# Fitting a minibinder to an Hpt domain

A tyrosine, with its flat ring and hydroxyl tip, stood among lysines and an arginine on one helical face of our target, an Hpt domain-containing protein from Vibrio mytili. Against that face lay a helical minibinder of 76 residues. Every structure and binding outcome here came from computational prediction, and none was measured in an experiment.

The target sequence: MADVYIEAMEADVALLTENLANLPSLLPVLHRLKGSAAQIGIDSIHRSALYAEAAGKSGASSYQQTVTSLIEEVKQSIVDVKTWKNNTTNTNSSTKLYSYKVEHRAPFCLRN

The starting binder: SREELVRKFEEFFGKYEKGEYEVSFEEAIEESVEFVRENLGDEFAEEFRKVANVLDEDEYEGLAVTAMHLLKMALN

This is the structural model for those sequences.
């Protein structure tokens, strides 16, 4: 579970970084990340990818900054999962990834 | 205040995250544009509309996500 997450997200980070200045190539990657984040249940990344895709499609003036922020968010999630995997060798890795997903499911409606 | 404005947005847009709506997606866009206009002014309302118009159809959650992003920008 954790290894599959790490591998998939590292690939997406590479593609986003490589195509940051190439919007037509960037948009399909954002769309896929939006879908995979929703399926996995990582709401913060799902919401960030949703907005980044829409901002890019609409030409919103902040889309590159939004994508740059998304890249950093995904990089941090990879670090967090790797850290949890390495520190919990006696713990079920599926349980830890599940706990990570729950911690990052808080929608903006609940931030107060 | 900032906190009150955030609460207003969360209250209005919370329905789209909960599935508690009875309007078409096109109607939801227009309601949301006017809500943004009333609270953040014309410039933010037009930016909201621009982004909302490229959302996937029936992606009601996208209206909430877009609005909260623009609110965050407006409060900075």
């Amino acid at each position: 579970m954790a290894d599959v997450y790490i591998e998939a997200m590292e690939a997406d980070v590479a593609l986003l970084t490589e195509n940051l200045a190439n919007l037509p190539s960037l948009l399909p990657v954002l769309h896929r990340l939006k879908g995979s984040a929703a399926q996995i249940g990582i709401d913060s990344i799902h919401r960030s990818a949703l907005y980044a895709e829409a901002a890019g499609k609409s030409g919103a003036s902040s889309y590159q900054q939004t994508v740059t922020s998304l890249i950093e968010e995904v990089k941090q999630s990879i670090v967090d999962v790797k850290t949890w995997k390495n520190n919990t060798t006696n713990t079920n890795s599926s349980t830890k990834l599940y706990s990570y997903k729950v911690e990052h499911r808080a929608p903006f409606c609940l931030r107060n | 205040s900032r906190e009150e404005l955030v609460r207003k947005f969360e209250e209005f847009f919370g329905k789209y995250e909960k599935g508690e709506y009875e309007v078409s997606f096109e109607e939801a866009i227009e309601e949301s544009v006017e809500f943004v206009r009333e609270n953040l002014g014309d410039e933010f309302a037009e930016e909201f509309r621009k982004v909302a118009n490229v959302l996937d159809e029936d992606e009601y959650e996208g209206l909430a996500v877009t609005a909260m992003h623009l609110l965050k920008m407006a409060l900075n």

That tyrosine was the target's Tyr51, and the binder's Val51, Val65, Thr66 and His69 gathered around it. The binder's Val54, in helix 3, rested on target Ala54, Lys57 and Ser58. From the following loop, Asp56 formed salt bridges with target Lys34 and Lys57, and Glu59 with Lys34. The binder's Glu17 and Glu61 paired with target Arg47, while Glu10, Glu17 and Met68 lay against target Phe108.

Each variant was built on the current lead, initially this design, and compared with it. Substitutions always refer to the binder.

## 1. E10D and M68I

We began with E10D and M68I, and the resulting binder was predicted to be about as tight as the current lead. In helix 1, the shorter Asp10 only grazed target Phe108, where glutamate had packed. In helix 4, Ile68 kept methionine's contact with that ring and added target Cys109. Neither substitution was kept.

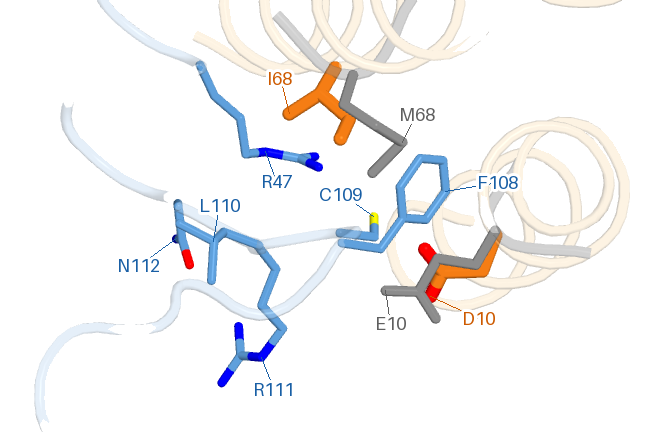
E10D and M68I near target Phe108 and Cys109, with old side chains in gray, new ones in orange and target residues in blue. Each close-up shows one of several predicted models, with close polar atoms joined by dashes; the discussion ignores those that don't recur across predictions.

## 2. G14K and V54L

Here G14K and V54L lowered predicted binding, and both were dropped. Position 14, in helix 1, made no lasting target contact as glycine or lysine. Leu54 still met target Lys57 and Ser58 but lost target Ala54, which the binder's Leu55 picked up. Leucine may have been too bulky, although the lysine could also have contributed.

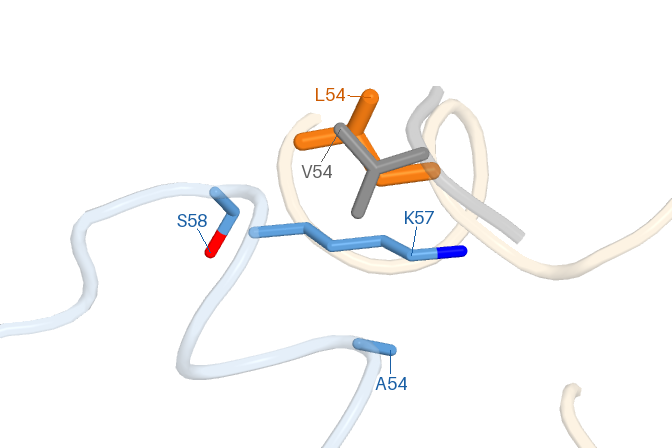
V54L beside target Ala54, Lys57 and Ser58.

## 3. H69E

The effect of H69E on computed target engagement was negligible, so histidine stayed. Glutamate lay against target Tyr51 from helix 4 as histidine had, and the binder's Met73 joined it. In this setting, the contact apparently did not require a ring.

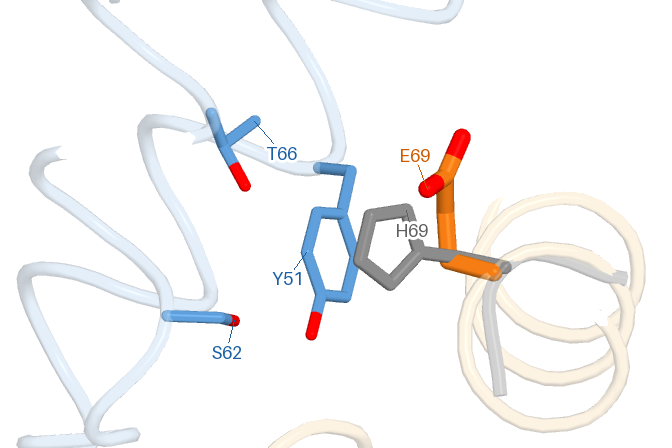
H69E with target Tyr51, Ser62 and Thr66.

## 4. K18R

Next came K18R, with no real change from the current lead in predicted binding. This exchanged one positive side chain for another in helix 1, and neither settled against the target. Lysine was retained.

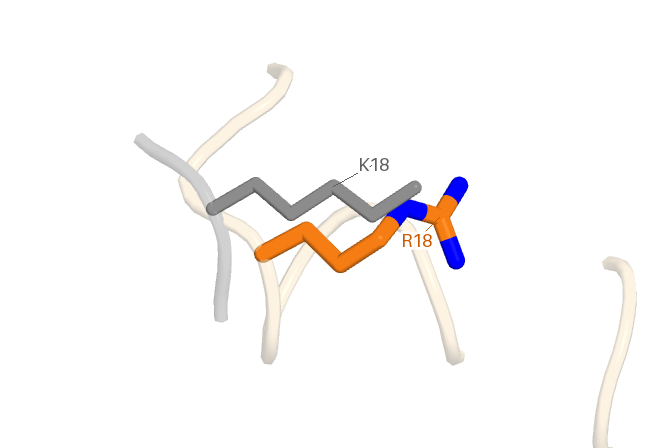
K18R, with no target residue near enough to be drawn.

## 5. E10K and D56A

When the binder underwent E10K and D56A, its complex was expected to form far less readily, and both were discarded. The variant could not be placed reliably on the target, so its contacts were unknown. Lys10 reversed a charge beside target Phe108, and Ala56 removed the carboxylate that had paired with target Lys34 and Lys57. Losing that pairing seemed a plausible cause, but the substitutions were not separated.

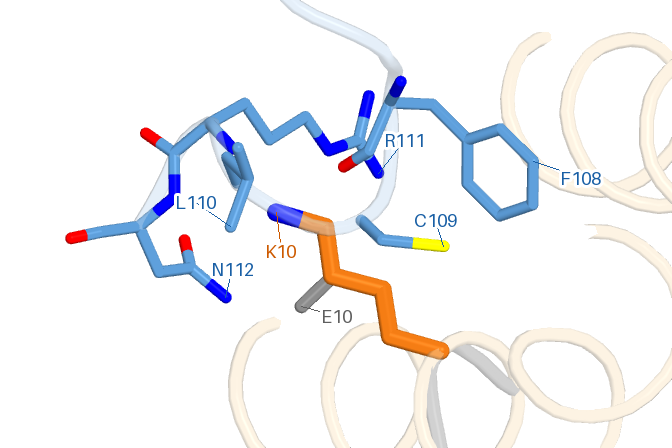
E10K near target Phe108 and Arg111, with the variant laid onto the earlier design's pose.

## 6. E10V and E17P

With E10V and E17P swapped in, the design ended up a stronger predicted binder and became the current lead. Val10 only brushed target Phe108 and Cys109. Pro17 stayed against Phe108 but gave up glutamate's salt bridge to target Arg47. The contacts offered no clear explanation; perhaps removing acids suited this hydrophobic patch, or proline reshaped helix 1. Neither substitution could be credited alone.

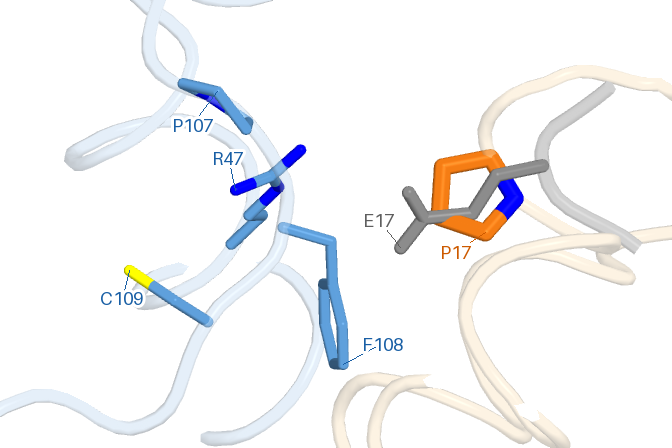
E17P near target Arg47, Pro107 and Phe108.

## 7. K50I

We then evaluated K50I, and the modelled complex was about as tight as the current lead's. Lysine in helix 3 had rested on target Ser58, whereas isoleucine hardly reached it, and the binder's Val51 lost contact with target Ala54. Those contacts seemed to matter little, and the lead was unchanged.

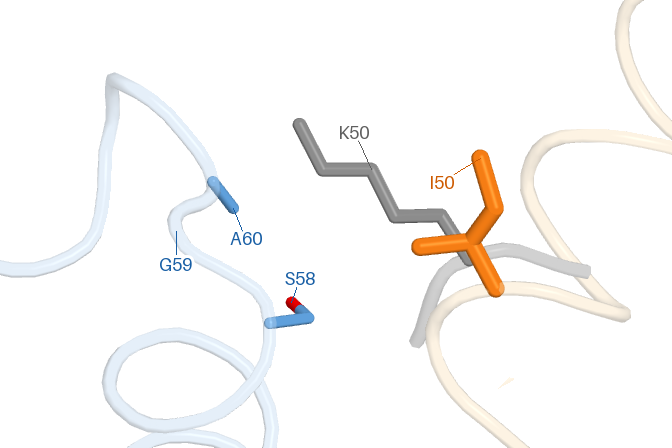
K50I beside target Ser58, Gly59 and Ala60.

## 8. V54A

Here V54A raised predicted binding and was carried forward. Alanine kept valine's packing on target Ala54, Lys57 and Ser58, along with the backbone hydrogen bond to Lys57. Meanwhile the binder's Val51 gained target Tyr51, and its Leu55 gained target Ala54. The smaller side chain probably let helix 3 settle more snugly, bringing its neighbors into contact.

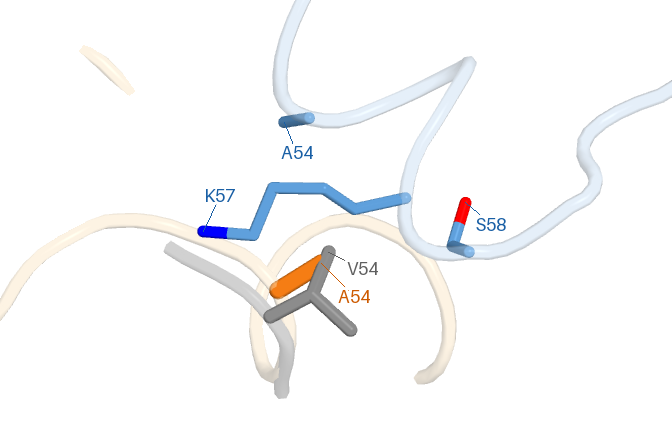
V54A against target Ala54, Lys57 and Ser58.

## 9. E59R and T66F

Together, E59R and T66F sharply reduced computed engagement, and neither was kept. No dependable binding arrangement emerged. The loop's Glu59 had paired with target Lys34 and rested on Leu50, so arginine might have turned attraction into repulsion. Phenylalanine in helix 4 might equally have crowded target Tyr51, where threonine had fitted.

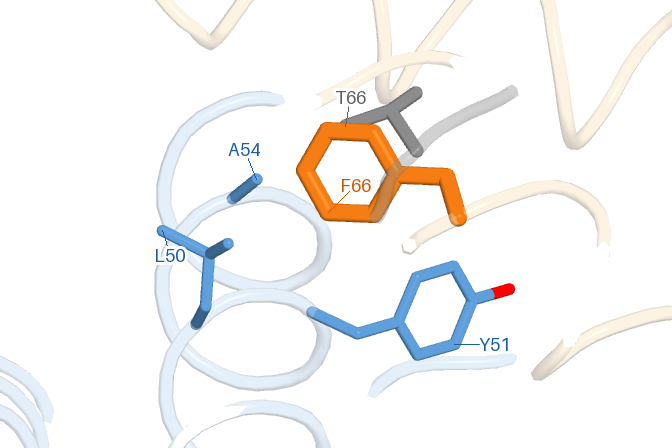
T66F near target Leu50, Tyr51 and Ala54.

## 10. A54F

Next, A54F was a regression in predicted binding, and alanine stayed. Phenylalanine touched the same target residues, Ala54, Lys57 and Ser58, but the backbone hydrogen bond to Lys57 disappeared. The large ring presumably held the binder's main chain away from the target.

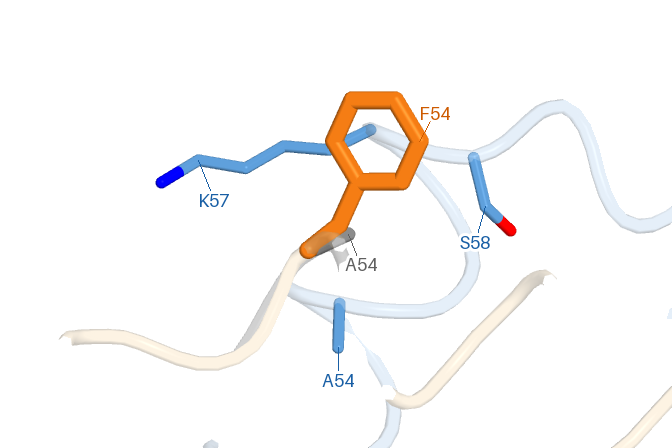
A54F against target Ala54, Lys57 and Ser58.

## 11. F13M and K50E

With F13M and K50E, the complex was expected to form about as readily as before, and the lead stood. In helix 1, Met13 lost phenylalanine's faint contact with target Phe108. Lys50 had lain against target Ser58 and Gly59, while Glu50 only skimmed Ser58. Tolerance of a reversed charge suggested that this edge of the interface did not depend on lysine.

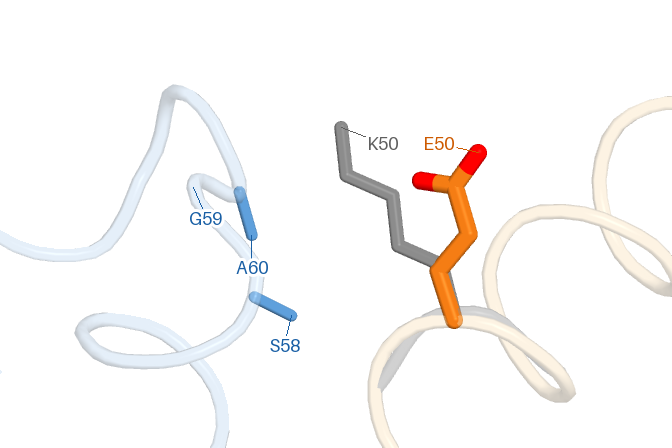
K50E beside target Ser58, Gly59 and Ala60.

## 12. D56N and E61D

Swapping in D56N and E61D left a weaker predicted binder, which was set aside. Neutral Asn56 hydrogen-bonded to target Lys57 but lost the salt bridges to Lys34 and Lys57. In helix 4, Asp61 gave up glutamate's packing on target Arg47 and just reached His46 and Leu50; the binder's Leu55 also met Leu50.

Aspartate at 56 had sat near the like charge of target Glu53, yet relieving that repulsion did not rescue the variant. The lysine pairing was probably worth more, although E61D may have shared the blame.

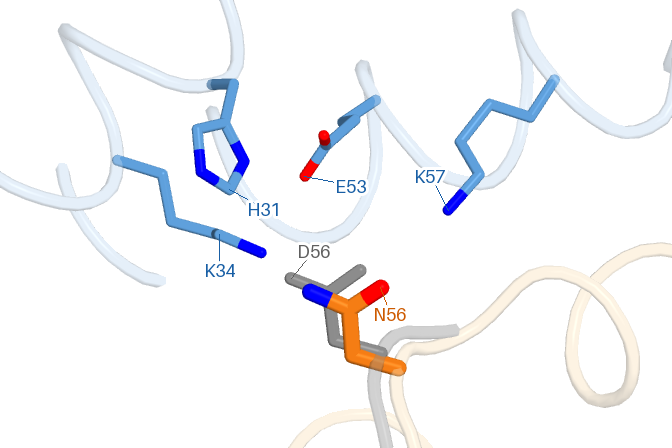
D56N among target His31, Lys34, Glu53 and Lys57.

## 13. E61Y and V65I

We evaluated E61Y with V65I, and the result was a looser predicted binder than the current lead, which we kept. Tyr61 packed on target His46, where glutamate had met Arg47. Ile65 retained target Arg47 but traded valine's Tyr51 contact for Leu50. Added bulk may have shifted helix 4, though either substitution could have been responsible.

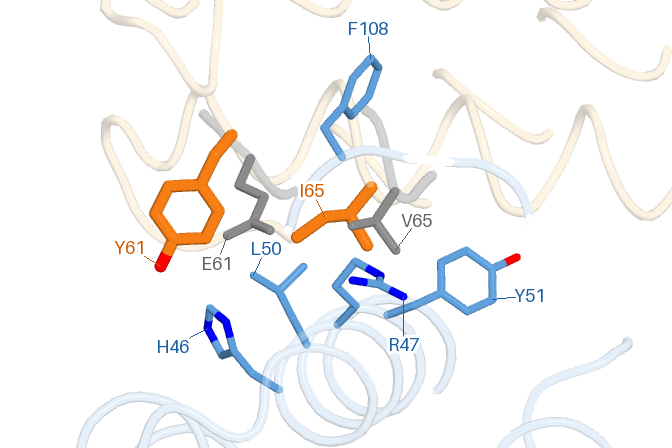
E61Y and V65I near target His46, Arg47, Leu50 and Tyr51.

## 14. F13W and V65E

Here F13W and V65E lowered predicted binding and were not adopted. Trp13 had no stable target contact, where phenylalanine had grazed Phe108. Glu65 kept valine's packing on target Arg47 and Tyr51 and added salt bridges to Arg47 and Arg111. The binder's Leu55 and Glu61 gained target Leu50, while its Pro17 lost Phe108. The cost of stripping water from a carboxylate may have outweighed the new pairing, or tryptophan may have disturbed helix 1.

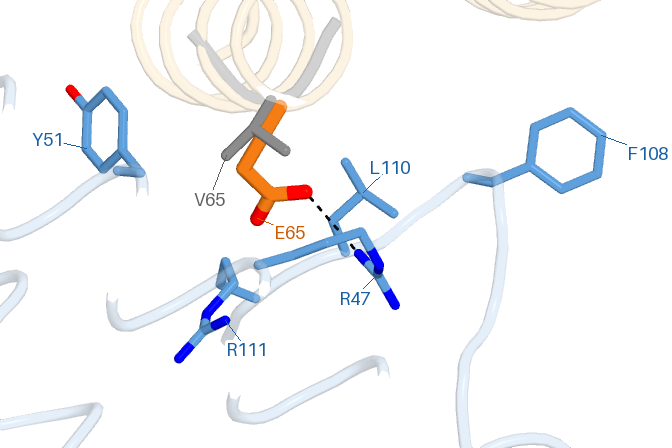
V65E with target Arg47, Tyr51 and Arg111.

## 15. K50P and T66I

The combined effect of K50P and T66I was improved computed engagement, and this variant became the current lead. Pro50 kept only a light touch on target Ser58, where lysine had packed on Ser58 and Gly59. Ile66 lay on target Tyr51, as threonine had. The binder's Val51 lost target Tyr51, and its Leu55 lost target Ala54.

Replacing threonine's polar hydroxyl with hydrocarbon may have suited the tyrosine ring, but proline could also have helped by reshaping helix 3.

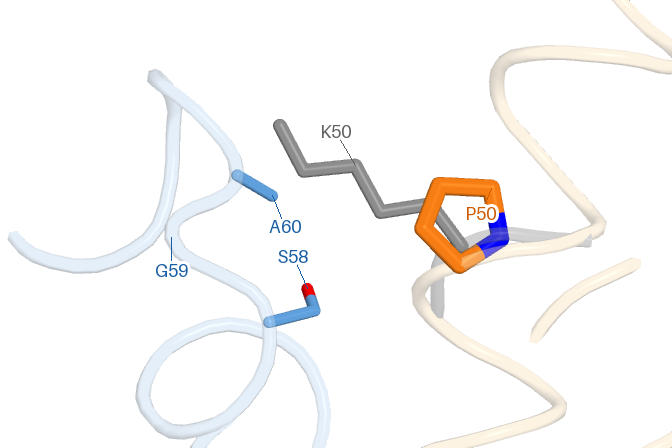
K50P beside target Ser58, Gly59 and Ala60.

## 16. P50I and H69E

The pairing of P50I and H69E was a step back in predicted binding, and both were dropped. Ile50 skimmed target Ser58 just as proline had. Glu69 still packed on target Tyr51 but lacked the hydrogen bond that His69 now made to it. Isoleucine at 50 and glutamate at 69 had each been neutral in earlier leads, so the loss may have reflected this newer bond, a benefit of proline, or both.

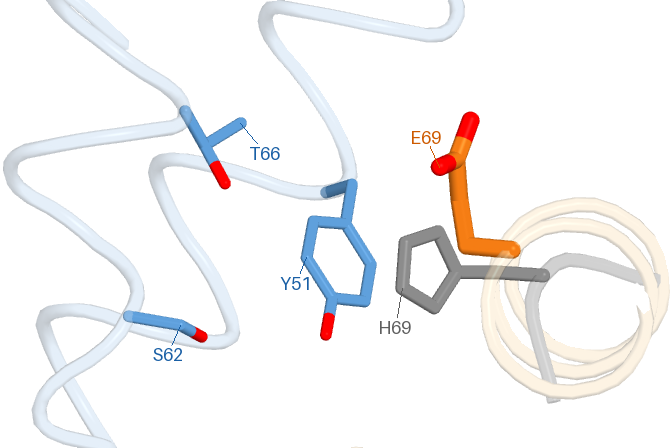
H69E with target Tyr51, Ser62 and Thr66.

## 17. E61F

When the binder underwent E61F, the complex was expected to form about as readily as before. Glutamate's hydrogen bond to target His46 gave way to aromatic packing on His46 and Arg47. The exchange seemed roughly even, and glutamate stayed.

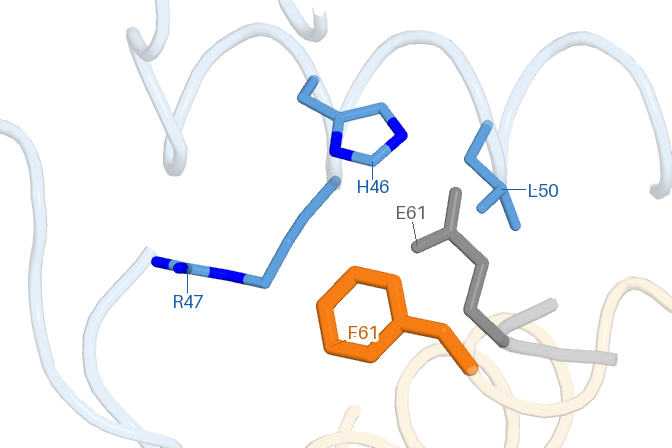
E61F near target His46, Arg47 and Leu50.

## 18. A54V

Swapping in A54V gave a weaker predicted binder, so alanine remained. Valine still packed on target Ala54, Lys57 and Ser58, but the backbone hydrogen bond to Lys57 was lost. Valine had allowed that bond in an earlier lead and still trailed alanine, so bulk seemed the more consistent explanation.

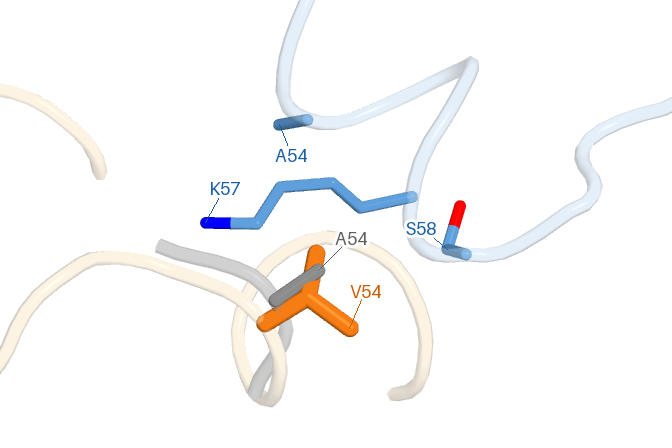
A54V against target Ala54, Lys57 and Ser58.

## What this target wanted

The best design was variant 15, carrying E10V, E17P, K50P, V54A and T66I. It was predicted to bind far better than the starting design, with a confidently modelled interface.

Its sequence: SREELVRKFVEFFGKYPKGEYEVSFEEAIEESVEFVRENLGDEFAEEFRPVANALDEDEYEGLAVIAMHLLKMALN

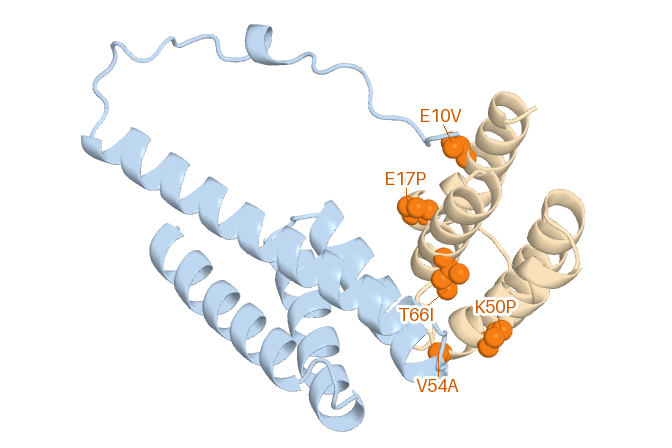
The whole final complex, with the target pale blue, the binder pale orange and side chains that differ from the start as orange spheres.

Most clearly, the predictions favored a small side chain at binder position 54, facing target Ala54, Lys57 and Ser58. Alanine beat both valine and phenylalanine in direct comparisons.

They also favored keeping the binder's Asp56 and Glu59 acidic, opposite target Lys34 and Lys57. Every variant that removed either charge lost predicted binding, though each carried a second substitution.

Along helix 4, the preferred arrangement was medium-sized hydrophobic side chains with a polar partner for the tyrosine: binder Val65 on target Arg47 and Leu50, Ile66 on Tyr51, and His69 hydrogen-bonded to Tyr51. The binder's Val51 and Leu71 added packing on target Ala54 and Leu110, respectively, while position 61 accepted glutamate or phenylalanine beside target His46. Val10 with Pro17, and Pro50 with Ile66, were supported only as pairs.

The predictions argued against bulk at binder position 54 and against neutral or positive replacements for the loop's acids. More tentatively, they disfavored a large ring at 66 or an acid at 65, even one that formed new salt bridges.